Q: The target is a TetR family regulatory protein from Actinomycetes.

Target sequence: MAEVIWSRPERTQPHLSRSKITAAAIALADERGVDALSMRQLAAELGCGTMSLYRHVRTKDELLDLMVDAVVGEGRADLRPTGDWRADLRRIAHAEREVALRHPWVPRLMATRSFLGPNVVAAIESALSSVDGRGLGTAEMVRVIDTVTAFVHGFQNSLPRLEDVHYLKSLVDSGEHPRFARMVEESDSHSDRDAAFEWQLERVLDGLATVLG

Starting minibinder: MNREEIEDLLEFIWDLFMIFVGLPTRRQLRDVVDHLYSLSDGLTRREVEDIVEDLFRDFRRRYERARRRHRRR

In silico complex, binder last:
Amino acid sequence: MAEVIWSRPERTQPHLSRSKITAAAIALADERGVDALSMRQLAAELGCGTMSLYRHVRTKDELLDLMVDAVVGEGRADLRPTGDWRADLRRIAHAEREVALRHPWVPRLMATRSFLGPNVVAAIESALSSVDGRGLGTAEMVRVIDTVTAFVHGFQNSLPRLEDVHYLKSLVDSGEHPRFARMVEESDSHSDRDAAFEWQLERVLDGLATVLG
Amino acid sequence: MNREEIEDLLEFIWDLFMIFVGLPTRRQLRDVVDHLYSLSDGLTRREVEDIVEDLFRDFRRRYERARRRHRRR
């Protein structure tokens, strides 16, 4: 793969563009999940032939990269560094969470992404600038940022798969996992997911303070 | 699975939503109906939909009450 979608010139066409294709794909993924997304369904939604789509976006993988970059761009407005690394990382974590809440397919795709688009690169640049100048080398700064992103995406992607639930219930009912069973029995105590997110984020930031100060 | 077993599994599913998600989305509700229907024996899809809707109504009330308690603390 010698060239990426963002480095290729886009031919101007009156009724179709990478932007319109990407927006339609995001809408379909939000409605039906990203695994069900196909180029044929997308062409039907746009009222065009599949060959017309392939002239703008050569593969589903390129489309997925465009989709991720576009939704990251939606959440990045006004994340300027303030000089307070903790407040900045907190704002970044919330922005990432809002994207994941709106587009539940994002955390999984980010883990398998093969290329970084301009909005993702801009987001990384902003996050680096929020922690720069504190005695960390670039590898350590990347680890800090990755720690926050991994927490947010893990938090937003924690529900067991439905096809596994019957087996999971049998494990609970077996009596061999009393702490897990108690967690399920006390499920009402988990009812405020927003509060859980804030509590866990502060614990993550407490850990990062040991290297950022 | 008979009706009673479907209802028991659904209550466990709601416990998992309480722990990991909060209220299900429309898509998640559809997925729950599809999954329970695939496991059911002797129930129509409509009957499974009715079970899910009835128990979801109860779950939503339970969720909102529990959430109000936590916000007051």

A: Every structure and outcome here comes from computational prediction, with nothing measured in a lab.

Q: Which is predicted to bind more tightly, the V32W+H35S variant or the starting design?

A: The starting design, which remains the working design. On the binder's second helix, W32 rests against target L162 as valine did. S35 also touches L162, but loses histidine's hydrogen bond to that residue's backbone and its contact with target E163. Serine may be too short here, though the bulky tryptophan could share the blame.

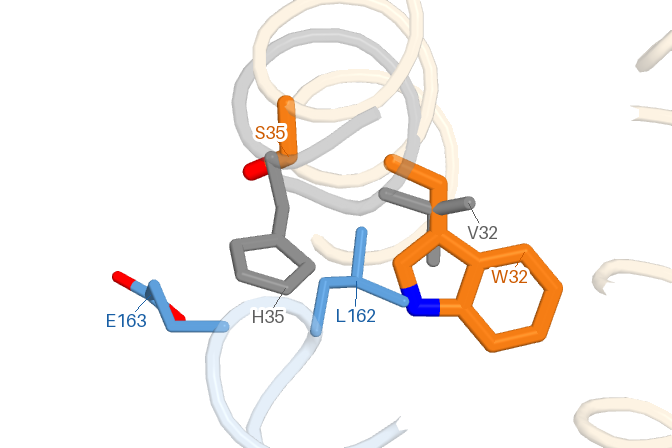
H35S and V32W near target L162 and E163, with old side chains in gray, new ones in orange and target residues in blue. Dashes in these pictures mark polar contacts in a single prediction; the text counts only contacts that most of the models share.

Q: L9V+H70Y: keep or toss?

A: Either, as predicted binding is about the same, so the working design stands. On the first helix, L9 lies against target V165, H166 and K169, while the shorter valine only grazes V165 and H166. On the third helix, Y70 trades histidine's contact with target D192 for D188 and S189. The swaps may be harmless or may offset each other.

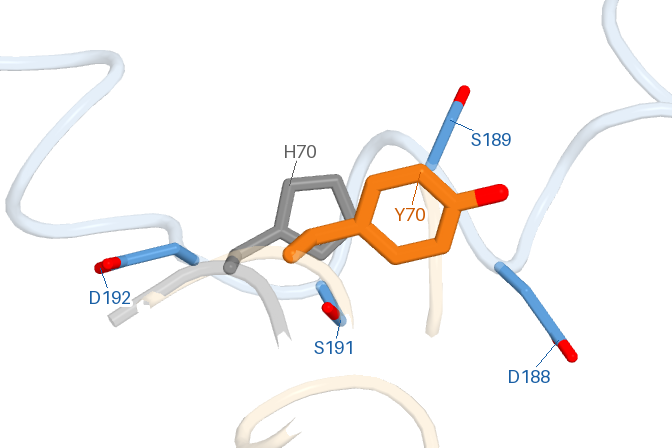
H70Y beside target D188, S189, S191 and D192.

Q: Is F12I+R71I expected to be better, worse or equivalent?

A: Worse. The binder's F12 spreads its ring across target V165, L168, K169, V172 and V184, but isoleucine reaches only V165 and K169. R71 merely brushes target D192, and I71 has no lasting contact, so poorer coverage of that largely hydrophobic patch is the likelier cause.

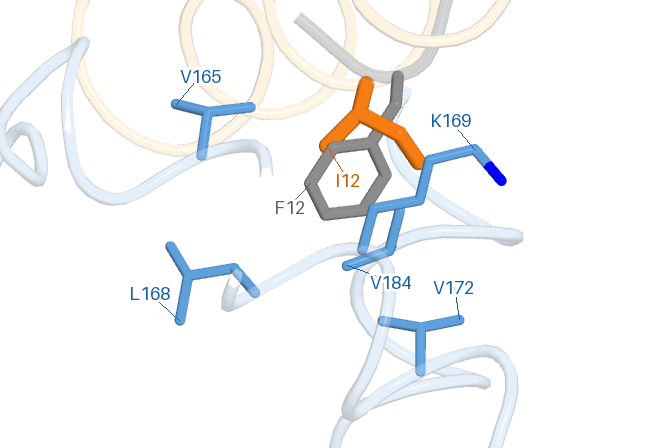
F12I with target V165, L168, K169, V172 and V184.

Q: I need a binder at least as good as the working design. Does F20N+R62F clear that bar?

A: No, it is predicted to fall far short, with no reliable bound arrangement to inspect. In the working design, F20 lies on the target's S158, L159 and P160 loop, while R62 hydrogen-bonds to target S187 and forms a salt bridge with D188. The swaps remove both a ring suited to a mostly nonpolar surface and a charge suited to an acidic one, and either could matter.

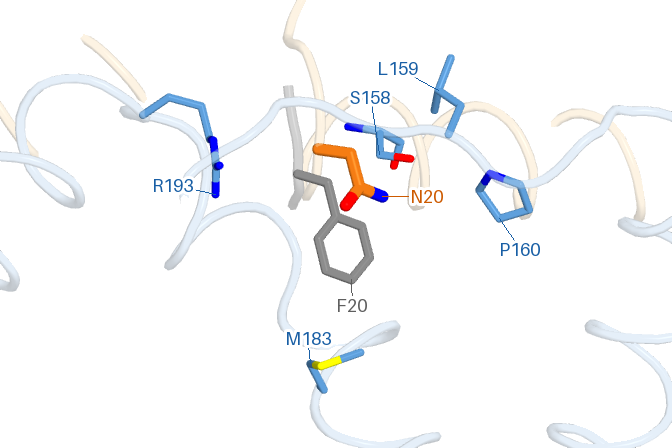
F20N with target S158, L159, P160, M183 and R193.

Q: Does L55Q+A66S leave predicted binding unchanged?

A: Yes, essentially, so neither swap is carried forward. Binder position 55, on the third helix, has no steady target contact with either side chain. A66 touches target D188 and hydrogen-bonds to S191 through its backbone. Serine retains contact with both and adds a bond to the D188 backbone, without evident benefit.

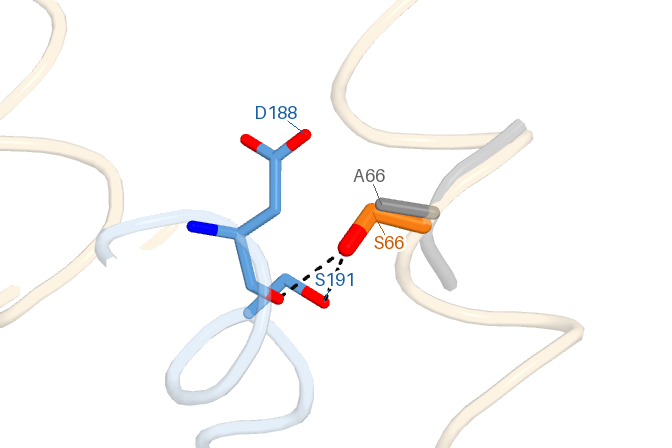
A66S beside target D188 and S191.

Q: Compare F12L+M18V with the working design. Which should bind more tightly?

A: The working design, by prediction. L12 covers much of phenylalanine's patch but misses target V172. Also on the first helix, V18 keeps methionine's contacts with target S187 and S191 but loses D188. Both side chains have less reach, which plausibly loosens the fit.

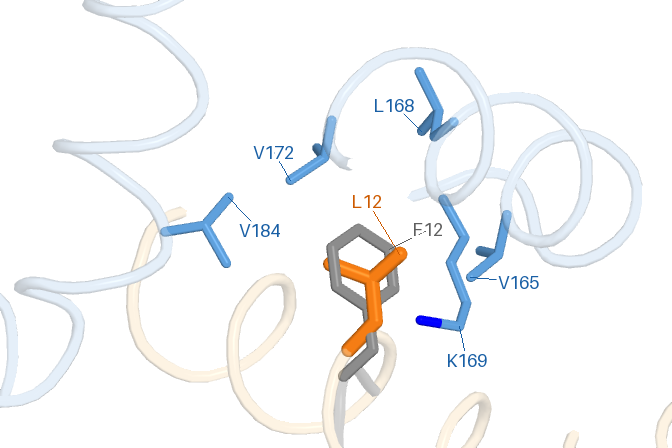
F12L with target V165, L168, K169, V172 and V184.

Q: Keep or toss R27Y+R67N?

A: Either; modelled binding hardly moves, and the working design stays. On the second helix, R27 touches target E31 and R32, whereas tyrosine touches R32 and G33. On the third, N67 still hydrogen-bonds to target S191, now to that residue's backbone. Neither arginine appears essential.

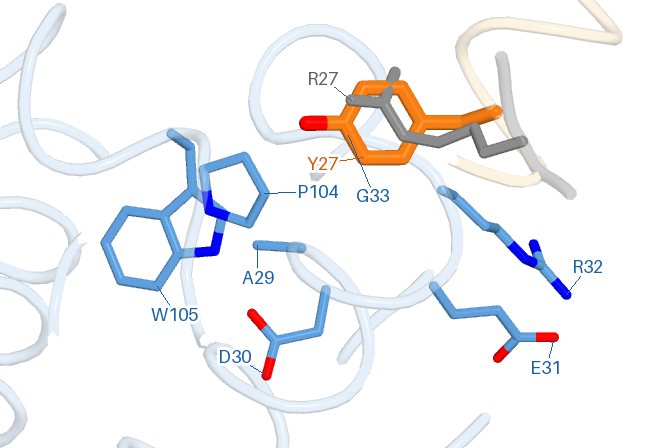
R27Y near target E31, R32 and G33.

Q: How does F20Y+H70N rate: better, worse or equivalent?

A: Better in the prediction, and it becomes the working design. Y20 preserves the ring's contacts with target S158, L159 and P160 and the backbone hydrogen bond to R193. Where H70 leaned on target D192, asparagine hydrogen-bonds to S191 and the backbones of D188 and S189. Binder R71 also gains a salt bridge with target D192. A compact amide that can both donate and accept hydrogen bonds seems to suit this polar stretch, though tyrosine may contribute too.

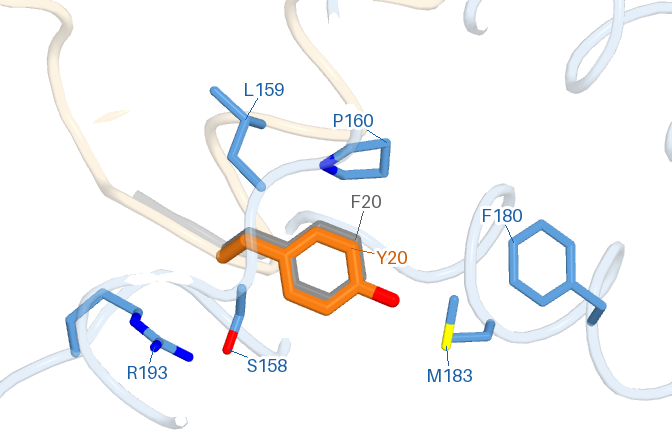
F20Y with target S158, L159, P160, F180, M183 and R193.

Q: Does L9M+R62Y at least match the new working design?

A: No, its predicted binding falls short. M9 touches target V165, H166 and K169, just as leucine does. Y62 hydrogen-bonds to target D188 but gives up arginine's salt bridge there and its bond to S187. The missing charge is a plausible cause, although binder I13 and L16 also lose contact with target L162 and V165, respectively.

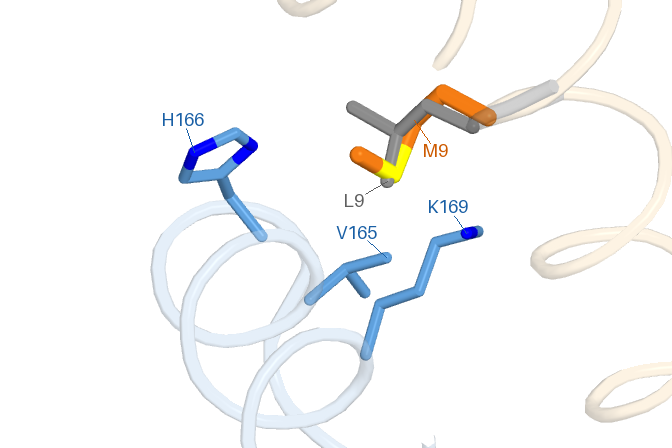
L9M beside target V165, H166 and K169.

Q: Is binding expected to stay the same with M18G+N70H?

A: No, it is predicted to drop. Glycine only skims the target around S187 and S191, where methionine sits snugly, and it tends to destabilize helices. H70 returns to target D192, abandoning asparagine's hydrogen bonds. Either loss could explain the decline.

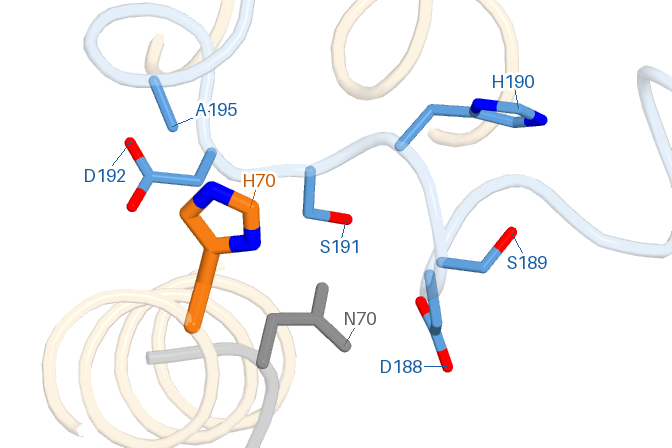
N70H with target D188, S189, H190, S191, D192 and A195.

Q: Between F12V+A66I and the working design, which has the tighter predicted binding?

A: The working design, by a wide margin. V12 keeps only target V165 and K169, and the binder's L16 and I19 lose target L168 and V184, respectively. I66 touches target D188 and S191 but lacks alanine's backbone hydrogen bond to S191. An underfilled hydrophobic patch and extra bulk against a polar stretch may compound each other.

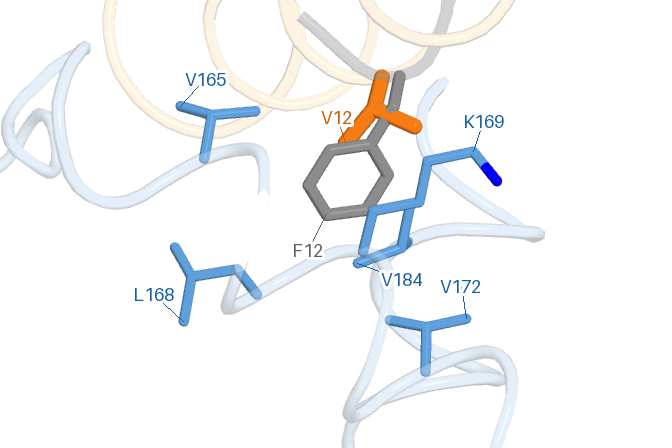
F12V with target V165, L168, K169, V172 and V184.

Q: M18N+V32Y: keep or toss?

A: Toss; predicted binding is much worse. N18 holds on to target S191 but lets go of S187 and D188, and binder D15 loses its side-chain hydrogen bond to S187. Y32 still touches target L162. A short polar residue may replace methionine poorly, but this is also another setback involving a large ring at binder position 32.

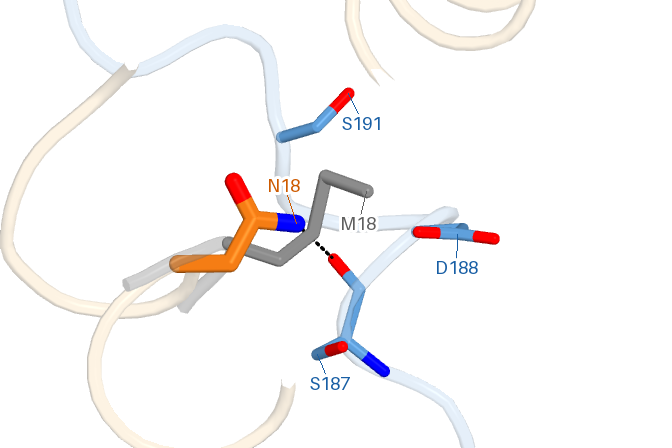
M18N beside target S187, D188 and S191.

Q: Evaluate I19T+R27Q: better, worse or equivalent?

A: A worse binder, as modelled. On the first helix, I19 nestles against target M183, V184, S187 and H190. The smaller, more polar threonine keeps only M183 and the backbone bond to R193. Q27 retains target R32 but loses E31. Since position 27 tolerated tyrosine earlier, I19T is the stronger suspect.

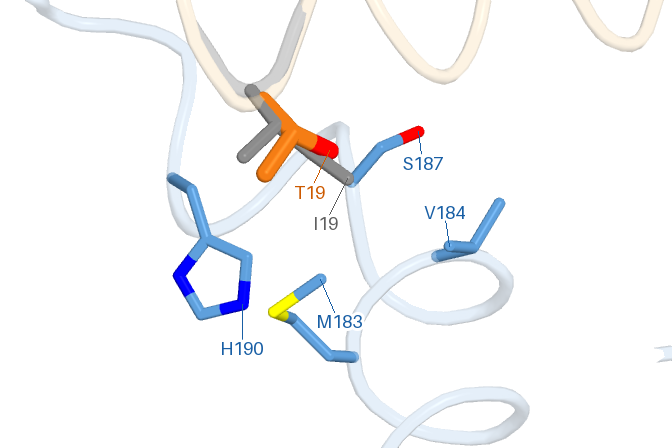
I19T with target M183, V184, S187 and H190.

Q: Would M1R+N70H be at least as good as the working design?

A: No, it is predicted to be weaker. At the binder's tip, R1 forms a hydrogen bond with target H166, which methionine scarcely touches. H70, however, only brushes target S189, S191 and D192, without asparagine's hydrogen bonds. Both variants restoring histidine fare worse, which supports a role for N70 without isolating it.

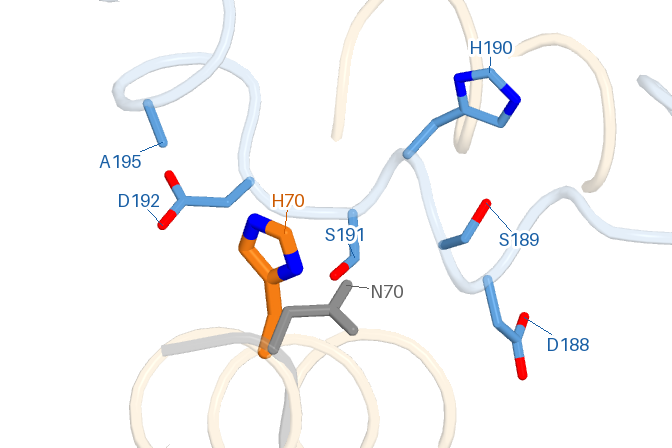
N70H near target D188, S189, S191 and D192.

Q: Does F12D+Y20S leave the binding prediction unchanged?

A: No, it falls sharply, and no trustworthy binding position emerges. The swaps remove the binder's rings from the target's V165 to V172 surface and its S158 to P160 loop. Small polar side chains probably cover neither, and burying aspartate's charge among hydrophobic residues would be costly.

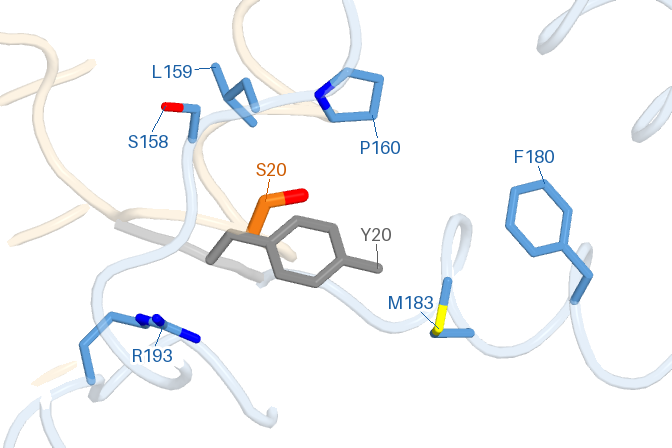
Y20S with target S158, L159, P160, F180, M183 and R193.

Q: Which should bind more tightly, L9A+F12R or the working design?

A: The working design is predicted to be far stronger, and the variant cannot be placed with confidence. Alanine likely lacks leucine's reach toward target V165, H166 and K169. Arginine would bring positive charge to phenylalanine's hydrophobic patch, beside the target's likewise positive K169.

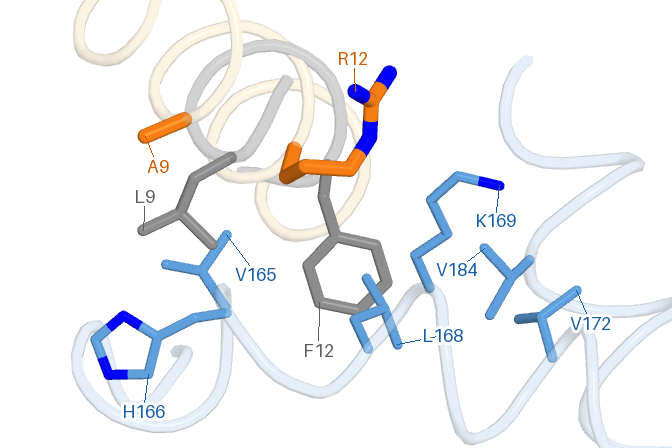
F12R and L9A with target V165, H166, L168, K169, V172 and V184.

Q: And Y63H+R67T, keep or toss?

A: Keep; predicted binding improves, making this the working design. On the third helix, H63 retains tyrosine's hydrogen bond to the target S191 backbone but no longer presses against that residue. T67 keeps the backbone bond to S191 and adds a side-chain one, giving up arginine's salt bridge with target D194. Shorter polar side chains may fit this loop better, but binder A66 and N70 also lose bonds to target S191 and S189, respectively, so the contacts explain the gain only partly.

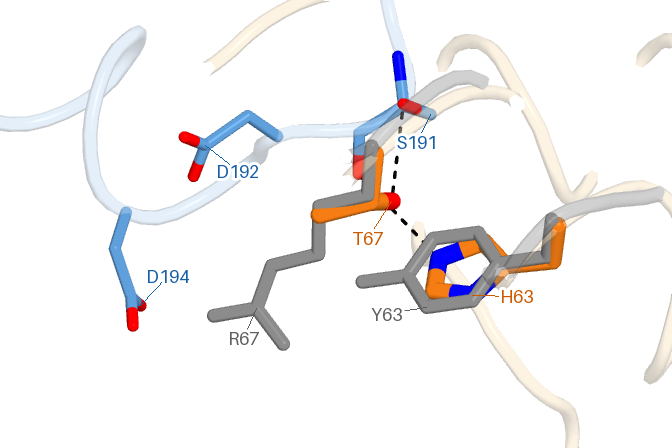
R67T and Y63H beside target S191, D192 and D194.

Q: Which design is best overall?

A: The one carrying F20Y+Y63H+R67T+H70N. It has a confidently modelled interface and is predicted to bind far better than the start.

Final sequence: MNREEIEDLLEFIWDLFMIYVGLPTRRQLRDVVDHLYSLSDGLTRREVEDIVEDLFRDFRRRHERATRRNRRR

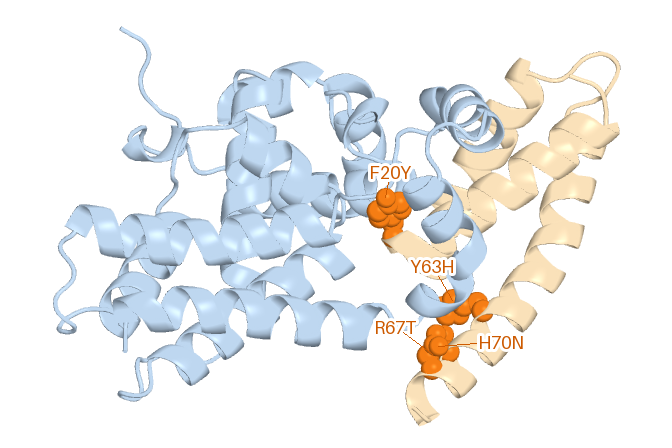
The whole final complex, with the target in pale blue, the binder in pale orange and side chains that differ from the start as orange spheres.

Q: What does this target want from a binder?

A: The predictions favor a hydrophobic first helix, with F12 covering target V165, L168, V172 and V184, I19 against M183 and V184, a long M18 along S187 and D188, and an aromatic ring at position 20 on the S158 to P160 loop. Every variant replacing F12 fares worse, even with leucine. On the second helix, they favor retaining V32 and H35 against target L162.

On the third helix they favor polar partners: a positive R62 for target D188, a small residue at 66, and H63, T67 and N70 hydrogen-bonding around target S191. Binder positions 27 and 55 look more forgiving.

The swaps all come in pairs, so individual preferences remain inferences. Still, the predictions argue against smaller or more polar side chains at binder positions 12, 18, 19 and 35, small polar ones at 20, any charge at 12, and large rings at 32 or 62.